# Editing a minibinder against an SsuA/THI5-like domain-containing protein

This site on an SsuA/THI5-like domain-containing protein from Pseudomonadota mixes small nonpolar patches with hydroxyls, amides and scattered charges. A binder has to cover the nonpolar surface without burying polar groups that are left with no partner. The structures and outcomes described here are all model predictions, and none has been checked by experiment.

Target sequence: MFKRILSYAGVSGLALALMGGAMAATKVKIGYSASTAFANAYVAADQGIFAKHGLDVEMVLVPNSSTTPAALIADSLQVGPPTAPVTLQAMENGLDLVILAGGGVTDRTASEVGVLAREGSGIKTAKDFEGKKVGTPGLNAFLHVMFREWMTRNGADWKKTTFVESPFAQLGDVMKAGQVDAVVTGDPFKTRALEAKQGYLVANYVSDMGDGIATGWYVASRKWATQNKEAAKGFQDAIREATELAKKDPAILRKAIGAYIKLPEGVLAQVQLPALQAAVTPEQINDWSKICVSQGLTKKPTDPARVLWK

Starting binder: NEEEDMEKLKKLHQELEELQAKFDDSDDPDERKSLYLQIQAVKVKIDKVYIEYFKAKGKGYVKD

This is the structural model for those sequences.
């Protein structure tokens, strides 16, 4: 799988070796959200690992990962960060996507994600969200879907809650202004909202869901992956190498997070480092598929063999 | 400009709600695919308004 292959006709086989060293890297735009769920890609970019695997990468911050399925199909991004429920719903509705590699997974000790309530709302328990308006950075994306699951597990009916989409950066402000009663959010935006007294923490609801549930993964169109098999494999290999490096050297992981997520002074040192898993397993697909079917986001179970890129 | 952006967002969110309702009510795979793509297009417009508004306020986390 060599990105520097040059060919020329009419010369001896030995002369071909003279030109073989001028292979071009494959240009890849990788969309990411400002989340530690993509930190193995941050490591791959920050440490030159993508280039090592023949990829000329442009890391593109997207404000809402739930809009990236269409960008992938249109080839305005080659790799993107739609969360699991966004990915599975897009696939069921005819967008021909594949999952290349994994990012973050849930960790029961984590507190970077939570639901905050507006001061004066009276919200204390899952049941109190019935009849309320809740802001989410992505309708039917990870934070929203997991909040609905948390409500269900705690005896509440999410169908009685109104959900409104607002980007991460706006959530604290729209809650303080009373446009919503609560927000589901994650760091750094969660901590900023609490420090600015824009609301109070009700629950770190994602940490209660168990370990190893995919919080982020890397998606491409099947067309791009099929037409660029060496680049798709190079991406997988780069993520695997970056994940192993991040596990061996937490300082490299923390540095890479700081390179891609703008954090206030002193906050980077305090960031809880994400659990990372470079391979997405059939079990992770099955688990997400069950949640999505139960919430009506997909009508049929997702077949892992059809969605995982090999 | 701020009032114009907020009114544009309100109109786009209403459009999104209407498309979502049609999508939720459809059992036809071809119709669902078409509605899904229309929903995606509206979400991109919403994101564009937020990006422009957020950059004007100097609060973005965009890596240049």
């Amino acid at each position: 799988m060599f990105k520097r292959i040059l060919s020329y006709a009419g010369v001896s086989g030995l002369a071909l070796a003279l030109m073989g060293g001028a292979m071009a890297a494959t240009k890849v735009k990788i969309g990411y959200s400002a989340s530690t769920a993509f930190a193995n890609a941050y490591v791959a970019a920050d440490q030159g690992i993508f280039a090592k695997h023949g990829l000329d990468v442009e890391m593109v911050l997207v404000p809402n990962s739930s809009t990236t399925p269409a960008a992938l199909i249109a080839d305005s991004l080659q790799v993107g960060p739609p969360t699991a429920p966004v990915t599975l719903q897009a696939m069921e509705n005819g967008l021909d996507l594949v999952i290349l590699a994994g990012g973050g997974v849930t960790d029961r000790t984590a507190s970077e994600v939570g639901v905050l309530a507006r001061e004066g709302s009276g919200i204390k328990t899952a049941k109190d969200f019935e009849g309320k308006k809740v802001g989410t950075p992505g309708l039917n994306a990870f934070l929203h879907v997991m909040f609905r699951e948390w409500m269900t597990r705690n005896g509440a009916d999410w169908k009685k809650t109104t959900f409104v989409e607002s980007p991460f950066a706006q959530l604290g402000d729209v809650m303080k202004a009373g446009q919503v009663d609560a927000v589901v959010t994650g760091d750094p935006f969660k901590t900023r909202a609490l420090e600015a007294k824009q609301g109070y923490l009700v629950a770190n609801y994602v940490s209660d869901m168990g370990d190893g549930i995919a919080t982020g993964w890397y998606v491409a169109s099947r067309k791009w992956a099929t037409q660029n098999k060496e680049a798709a494999k190079g991406f997988q290999d780069a993520i695997r190498e970056a994940t192993e490096l991040a596990k061996k050297d937490p300082a490299i992981l923390r540095k890479a997070i700081g390179a891609y997520i703008k954090l206030p002074e002193g906050v980077l040192a305090q960031v809880q480092l994400p659990a990372l898993q470079a391979a997405v397993t059939p079990e992770q697909i099955n688990d997400w598929s069950k949640i999505c079917v139960s919430q009506g986001l997909t009508k049929k179970p997702t077949d892992p063999a059809r969605v995982l890129w090999k | 400009n701020e009032e114009e952006d907020m009114e544009k967002l309100k109109k786009l969110h209403q459009e999104l709600e209407e498309l979502q309702a049609k999508f939720d009510d459809s059992d036809d795979p071809d119709e669902r695919k078409s509605l899904y793509l229309q929903i995606q297009a509206v979400k991109v417009k919403i994101d564009k308004v937020y990006i422009e508004y957020f950059k004007a306020k100097g609060k973005g986390y965009v890596k240049d």

The 64-residue binder has two helices and a C-terminal tail, with most of its starting contacts on helix 2.

## D to E at position 30

The first variant changes D to E at position 30 and is predicted to be tolerated, with binding about level. Neither acid makes a lasting target contact from this spot in helix 2, so the extra methylene presumably has nothing to act on. The starting design stays.

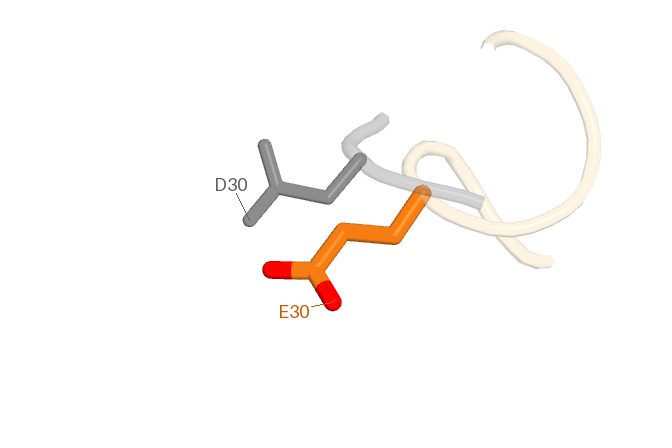
D to E at position 30, with the old side chain gray and the new one orange; target residues, blue in the close-ups, are too distant to be drawn here. The close-ups each come from a single predicted structure, whose polar contacts are dashed; the text goes by what most predictions agree on, which may be fewer bonds.

## Y to T at position 36

With Y to T at position 36, computed binding goes down sharply. The tyrosine on helix 2 lies against target Q89, A90, N93 and L95, whereas the variant cannot be placed reliably. A short, branched threonine probably cannot cover the same surface, and it also suits a helix less well. Y36 is retained.

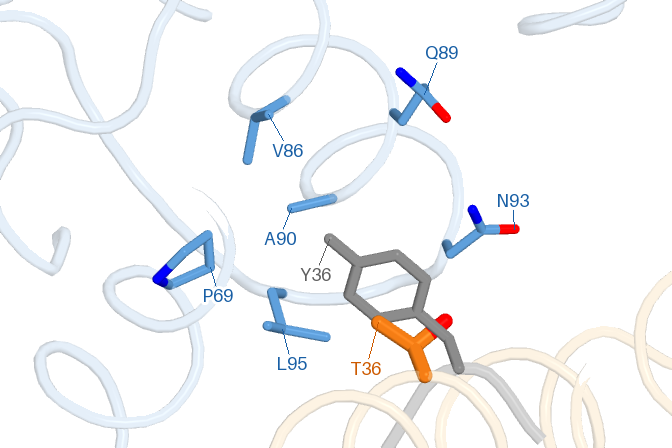
Y to T at position 36, with target Q89, A90, N93 and L95.

## R to D at position 32, Q to A at position 40

Combining R to D at position 32 with Q to A at position 40 is expected to hurt. In helix 2, R32 rests against target K299 despite their like charges, while Q40 hydrogen-bonds to the backbone of target S66 and touches target A70. An acid near that lysine looks sensible, but the variant has no dependable pose, and neither edit can be blamed alone. Both are dropped.

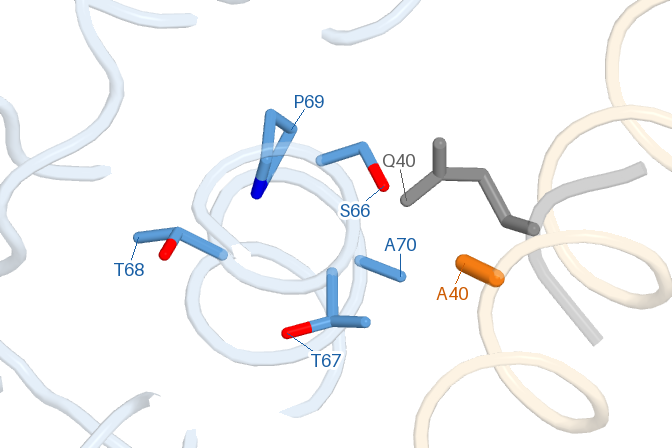
Q to A at position 40, with target S66, T67 and A70.

## L to I at position 16, D to S at position 27, V to P at position 44

A variant with L to I at position 16, D to S at position 27 and V to P at position 44 is predicted to bind more weakly. Position 16, in helix 1, goes from grazing target E165 to resting on target L139, and position 44 sits more snugly on target T67. However, the loop serine gives up the salt bridge from D27 to target K299.

The binder also shifts: Q40 loses its hydrogen bond, while K43 gains one to the backbone of target L139. The lost salt bridge or proline strain in helix 2 could outweigh the gains. None of these edits is kept.

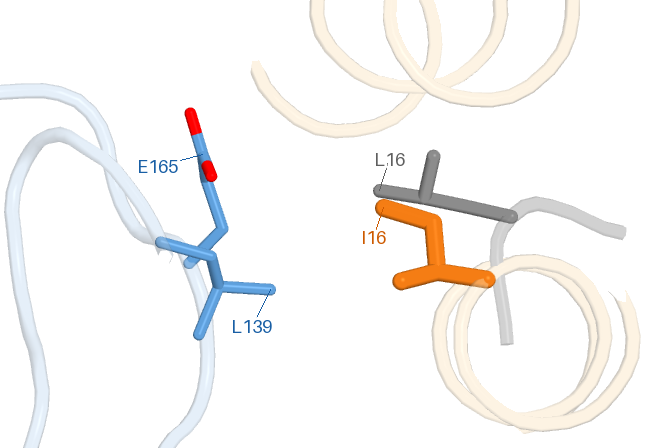
L to I at position 16, with target L139 and E165.

## F to Y at position 54

Computed binding hardly moves with F to Y at position 54. The phenylalanine, late in helix 2, sits on target A169, while tyrosine only brushes target P63, A169 and Q170. The hydroxyl appears to bring no net benefit, so F54 stays.

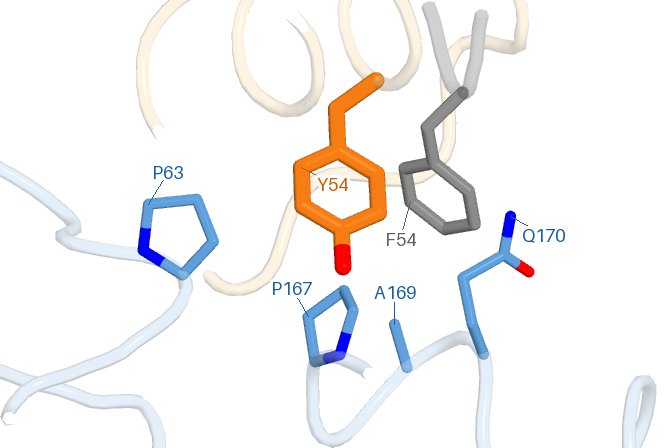
F to Y at position 54, with target P63, P167, A169 and Q170.

## R to D at position 32, Y to H at position 53

Pairing R to D at position 32 with Y to H at position 53 is predicted to be very damaging. Beforehand, R32 touches target K299, and Y53, also in helix 2, skims target Q170. Afterward the binding geometry is too uncertain to explain the loss. Both variants containing D32 fare poorly, which casts suspicion on it without isolating it. The pair is discarded.

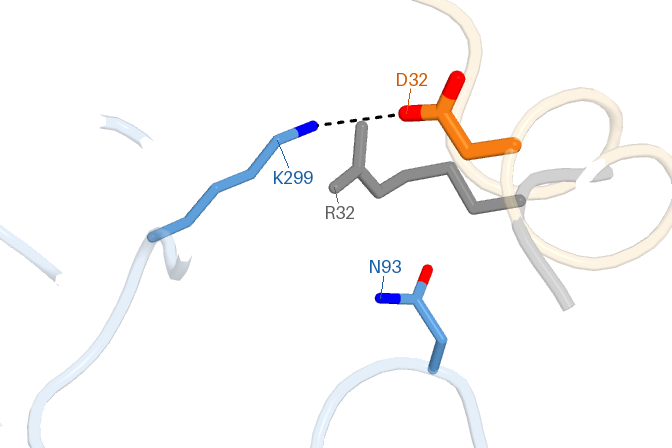
R to D at position 32, with target N93 and K299.

## D to N at position 47

Changing D to N at position 47 gives a variant predicted to bind worse. From helix 2, both side chains touch target P63 and hydrogen-bond to target T67, so the contacts do not explain the drop. The two are similar in shape, suggesting that the negative charge matters. D47 remains.

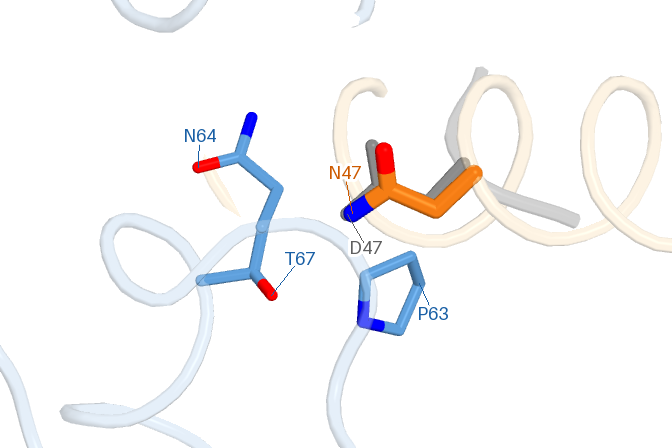
D to N at position 47, with target P63, N64 and T67.

## R to K at position 32, F to M at position 54

Together, R to K at position 32 and F to M at position 54 are expected to hurt. The original residues meet target K299 and A169 respectively, and the variant finds no trustworthy placement. Charge and hydrophobicity are conserved, so the shape of the guanidinium group or the ring may count. The starting design is still the best design so far.

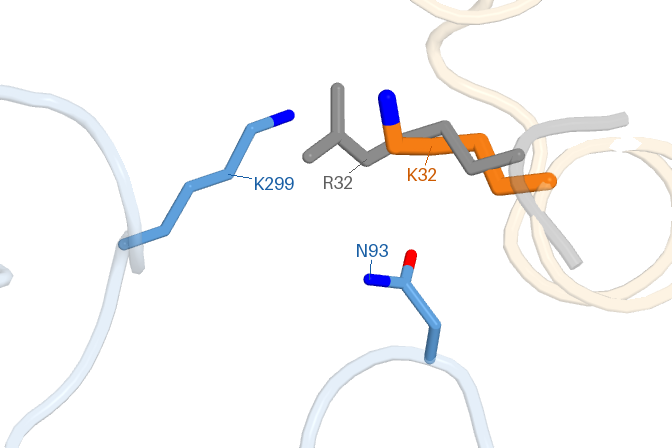
R to K at position 32, with target N93 and K299.

## F to K at position 23, V to F at position 62, K to M at position 63

Computed binding goes up with F to K at position 23, V to F at position 62 and K to M at position 63. In helix 1, K23 hydrogen-bonds to target N93, which phenylalanine merely leans on. In the tail, F62 extends the valine's contact with target L61 to target V62 and P63. Position 63 trades faint contacts with target A259 and Y260 for faint ones with target P63 and F168.

The binder repositions, bringing L37 onto target A70, although Y36 leaves target Q89 and D47 loses its hydrogen bond. Better matching of polar and nonpolar groups plausibly explains the gain. All three edits are carried forward.

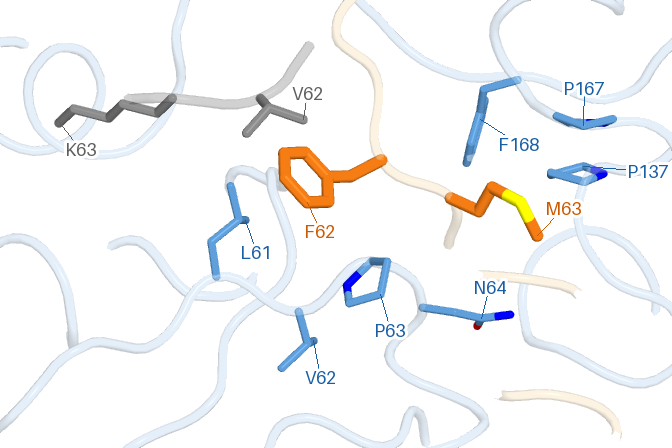
K to M at position 63 and V to F at position 62, with the old binder laid onto the new pose beside target L61, V62, P63 and F168.

## K to M at position 33

On this new background, K to M at position 33 is predicted to be strongly damaging. The helix 2 lysine lies against target G94, and with methionine no reliable complex emerges. That modest contact hardly accounts for so large a loss, though the charge may contribute. K33 is kept.

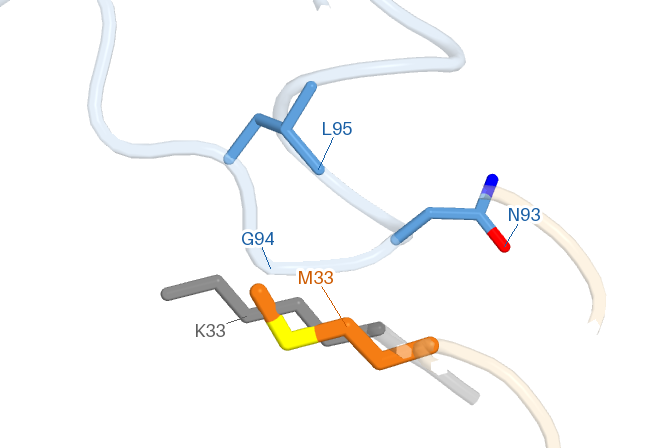
K to M at position 33, with target N93, G94 and L95.

## M to K at position 63

The reversion M to K at position 63 is expected to hurt. Methionine lightly touches target P63 and F168, whereas lysine finds no stable partner. Binder F62 also loses target V62, and Q40 loses target T67. This variant isolates one of the earlier three edits and suggests that an uncharged, nonpolar side chain helps seat the tail. M63 stays.

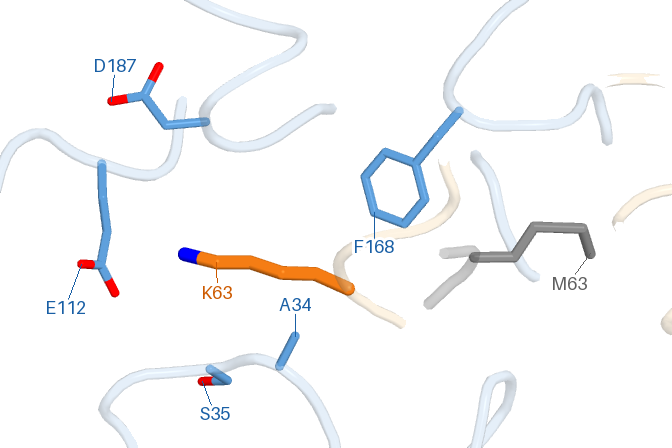
M to K at position 63, with the old binder laid onto the new pose beside target A34, S35, E112, F168 and D187.

## H to Y at position 13, Q to S at position 40

With H to Y at position 13 and Q to S at position 40, the binder is predicted to bind more tightly. H13, in helix 1, has no persistent contact in the best design so far, but tyrosine reaches target E165. Serine gives up the glutamine's hydrogen bond and only grazes target S66, T67 and A70, while binder L37 slips off target L95. The longer ring may supply the gain, but the edits are not separated. Both are carried forward.

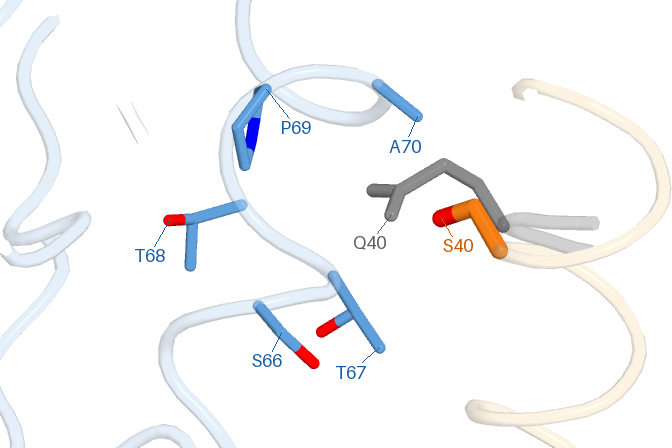
Q to S at position 40, with target S66, T67 and A70.

## L to Y at position 16, R to E at position 32, F to W at position 62

Computed binding goes down with L to Y at position 16, R to E at position 32 and F to W at position 62. Previously unengaged, position 16 now meets target L139. E32 turns the like-charge pairing with target K299 into a salt bridge, and W62 adds target F189 to existing contacts with target A34, P63 and F168. These all look favorable, so the contacts leave the loss unexplained. The edits are dropped.

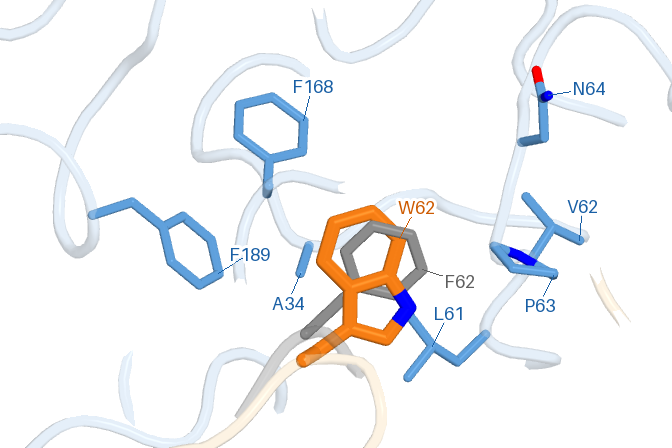
F to W at position 62, with target A34, P63, F168 and F189.

## F to Y at position 62

The single edit F to Y at position 62 is predicted to be tolerated, with no clear gain. The ring keeps target P63 but exchanges target A34 and F168 for target L61, and binder L37 regains target L95. The trade appears even, and F62 remains.

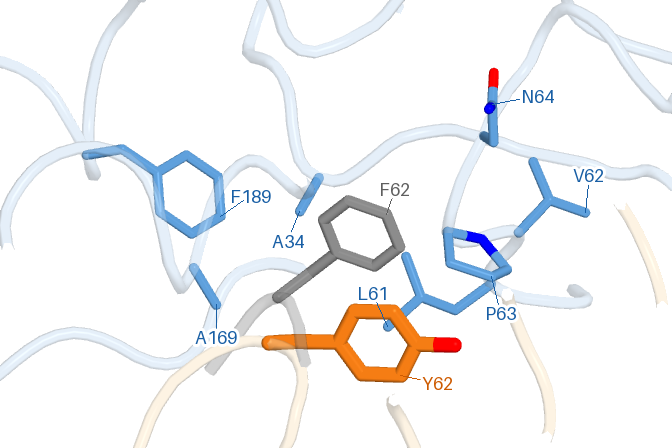
F to Y at position 62, with target A34, L61 and P63.

## G to E at position 60

G to E at position 60 is predicted to be highly advantageous. The tail glycine has no regular partner, and glutamate only brushes target A169 and K262. The pose changes, however: binder D47 leaves target P63 to hydrogen-bond with target N64, and binder L37 returns to target L95. The direct contacts seem too slight for such a gain, so reduced backbone flexibility or attraction toward target K262 may favor a better overall fit. The edit is kept.

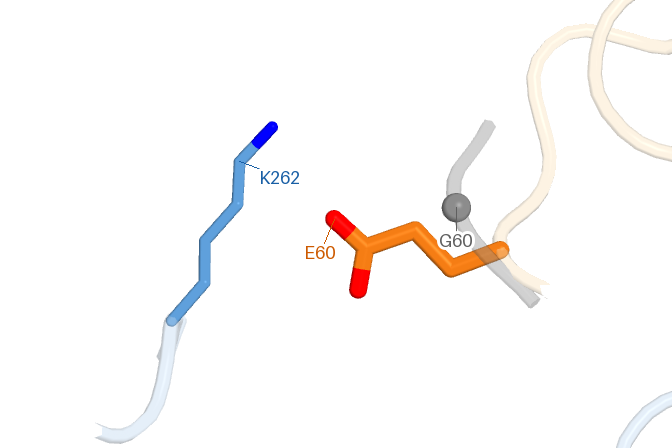
G to E at position 60, with target K262.

## The resulting design

That last variant is the best overall and is predicted to bind far better than the start. It carries Y13, K23, S40, E60, F62 and M63.

Final binder: NEEEDMEKLKKLYQELEELQAKKDDSDDPDERKSLYLQISAVKVKIDKVYIEYFKAKGKEYFMD

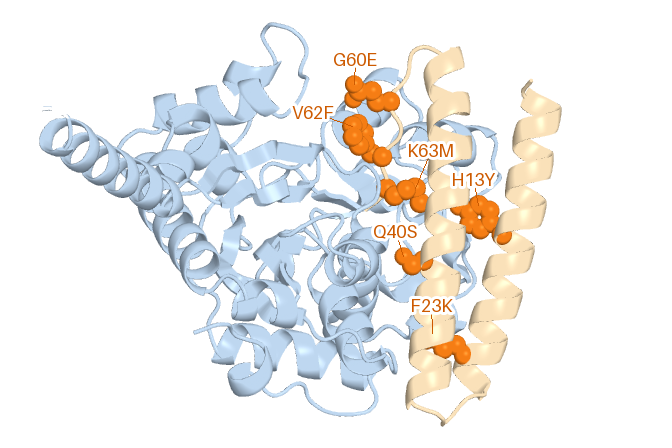
The final complex, with the target pale blue, the binder pale orange and side chains that differ from the start as orange spheres.

## What this target wants

Along helix 2, the predictions favor a large ring at binder position 36, covering target A90, N93 and L95, with lysine at 33 and aspartate at 47. Binder Y50 and F54 cover the patch around target P167, and tyrosine is tolerated at 54. On helix 1, Y13 and K23 hydrogen-bond to target E165 and N93 respectively, though neither is tested alone. Position 40 can manage without its glutamine hydrogen bond, at least alongside Y13.

In the tail, the predictions favor glutamate over glycine at 60, phenylalanine or tyrosine at 62, and methionine over lysine at 63. In the final model, binder F62, M63 and D64 form backbone hydrogen bonds with target F168, P63 and P137 respectively, so tail conformation probably matters too.

The predictions argue against threonine at 36, methionine at 33 and asparagine at 47. Replacing R32 or putting proline in helix 2 also looks risky, although those edits appear only in combination with others.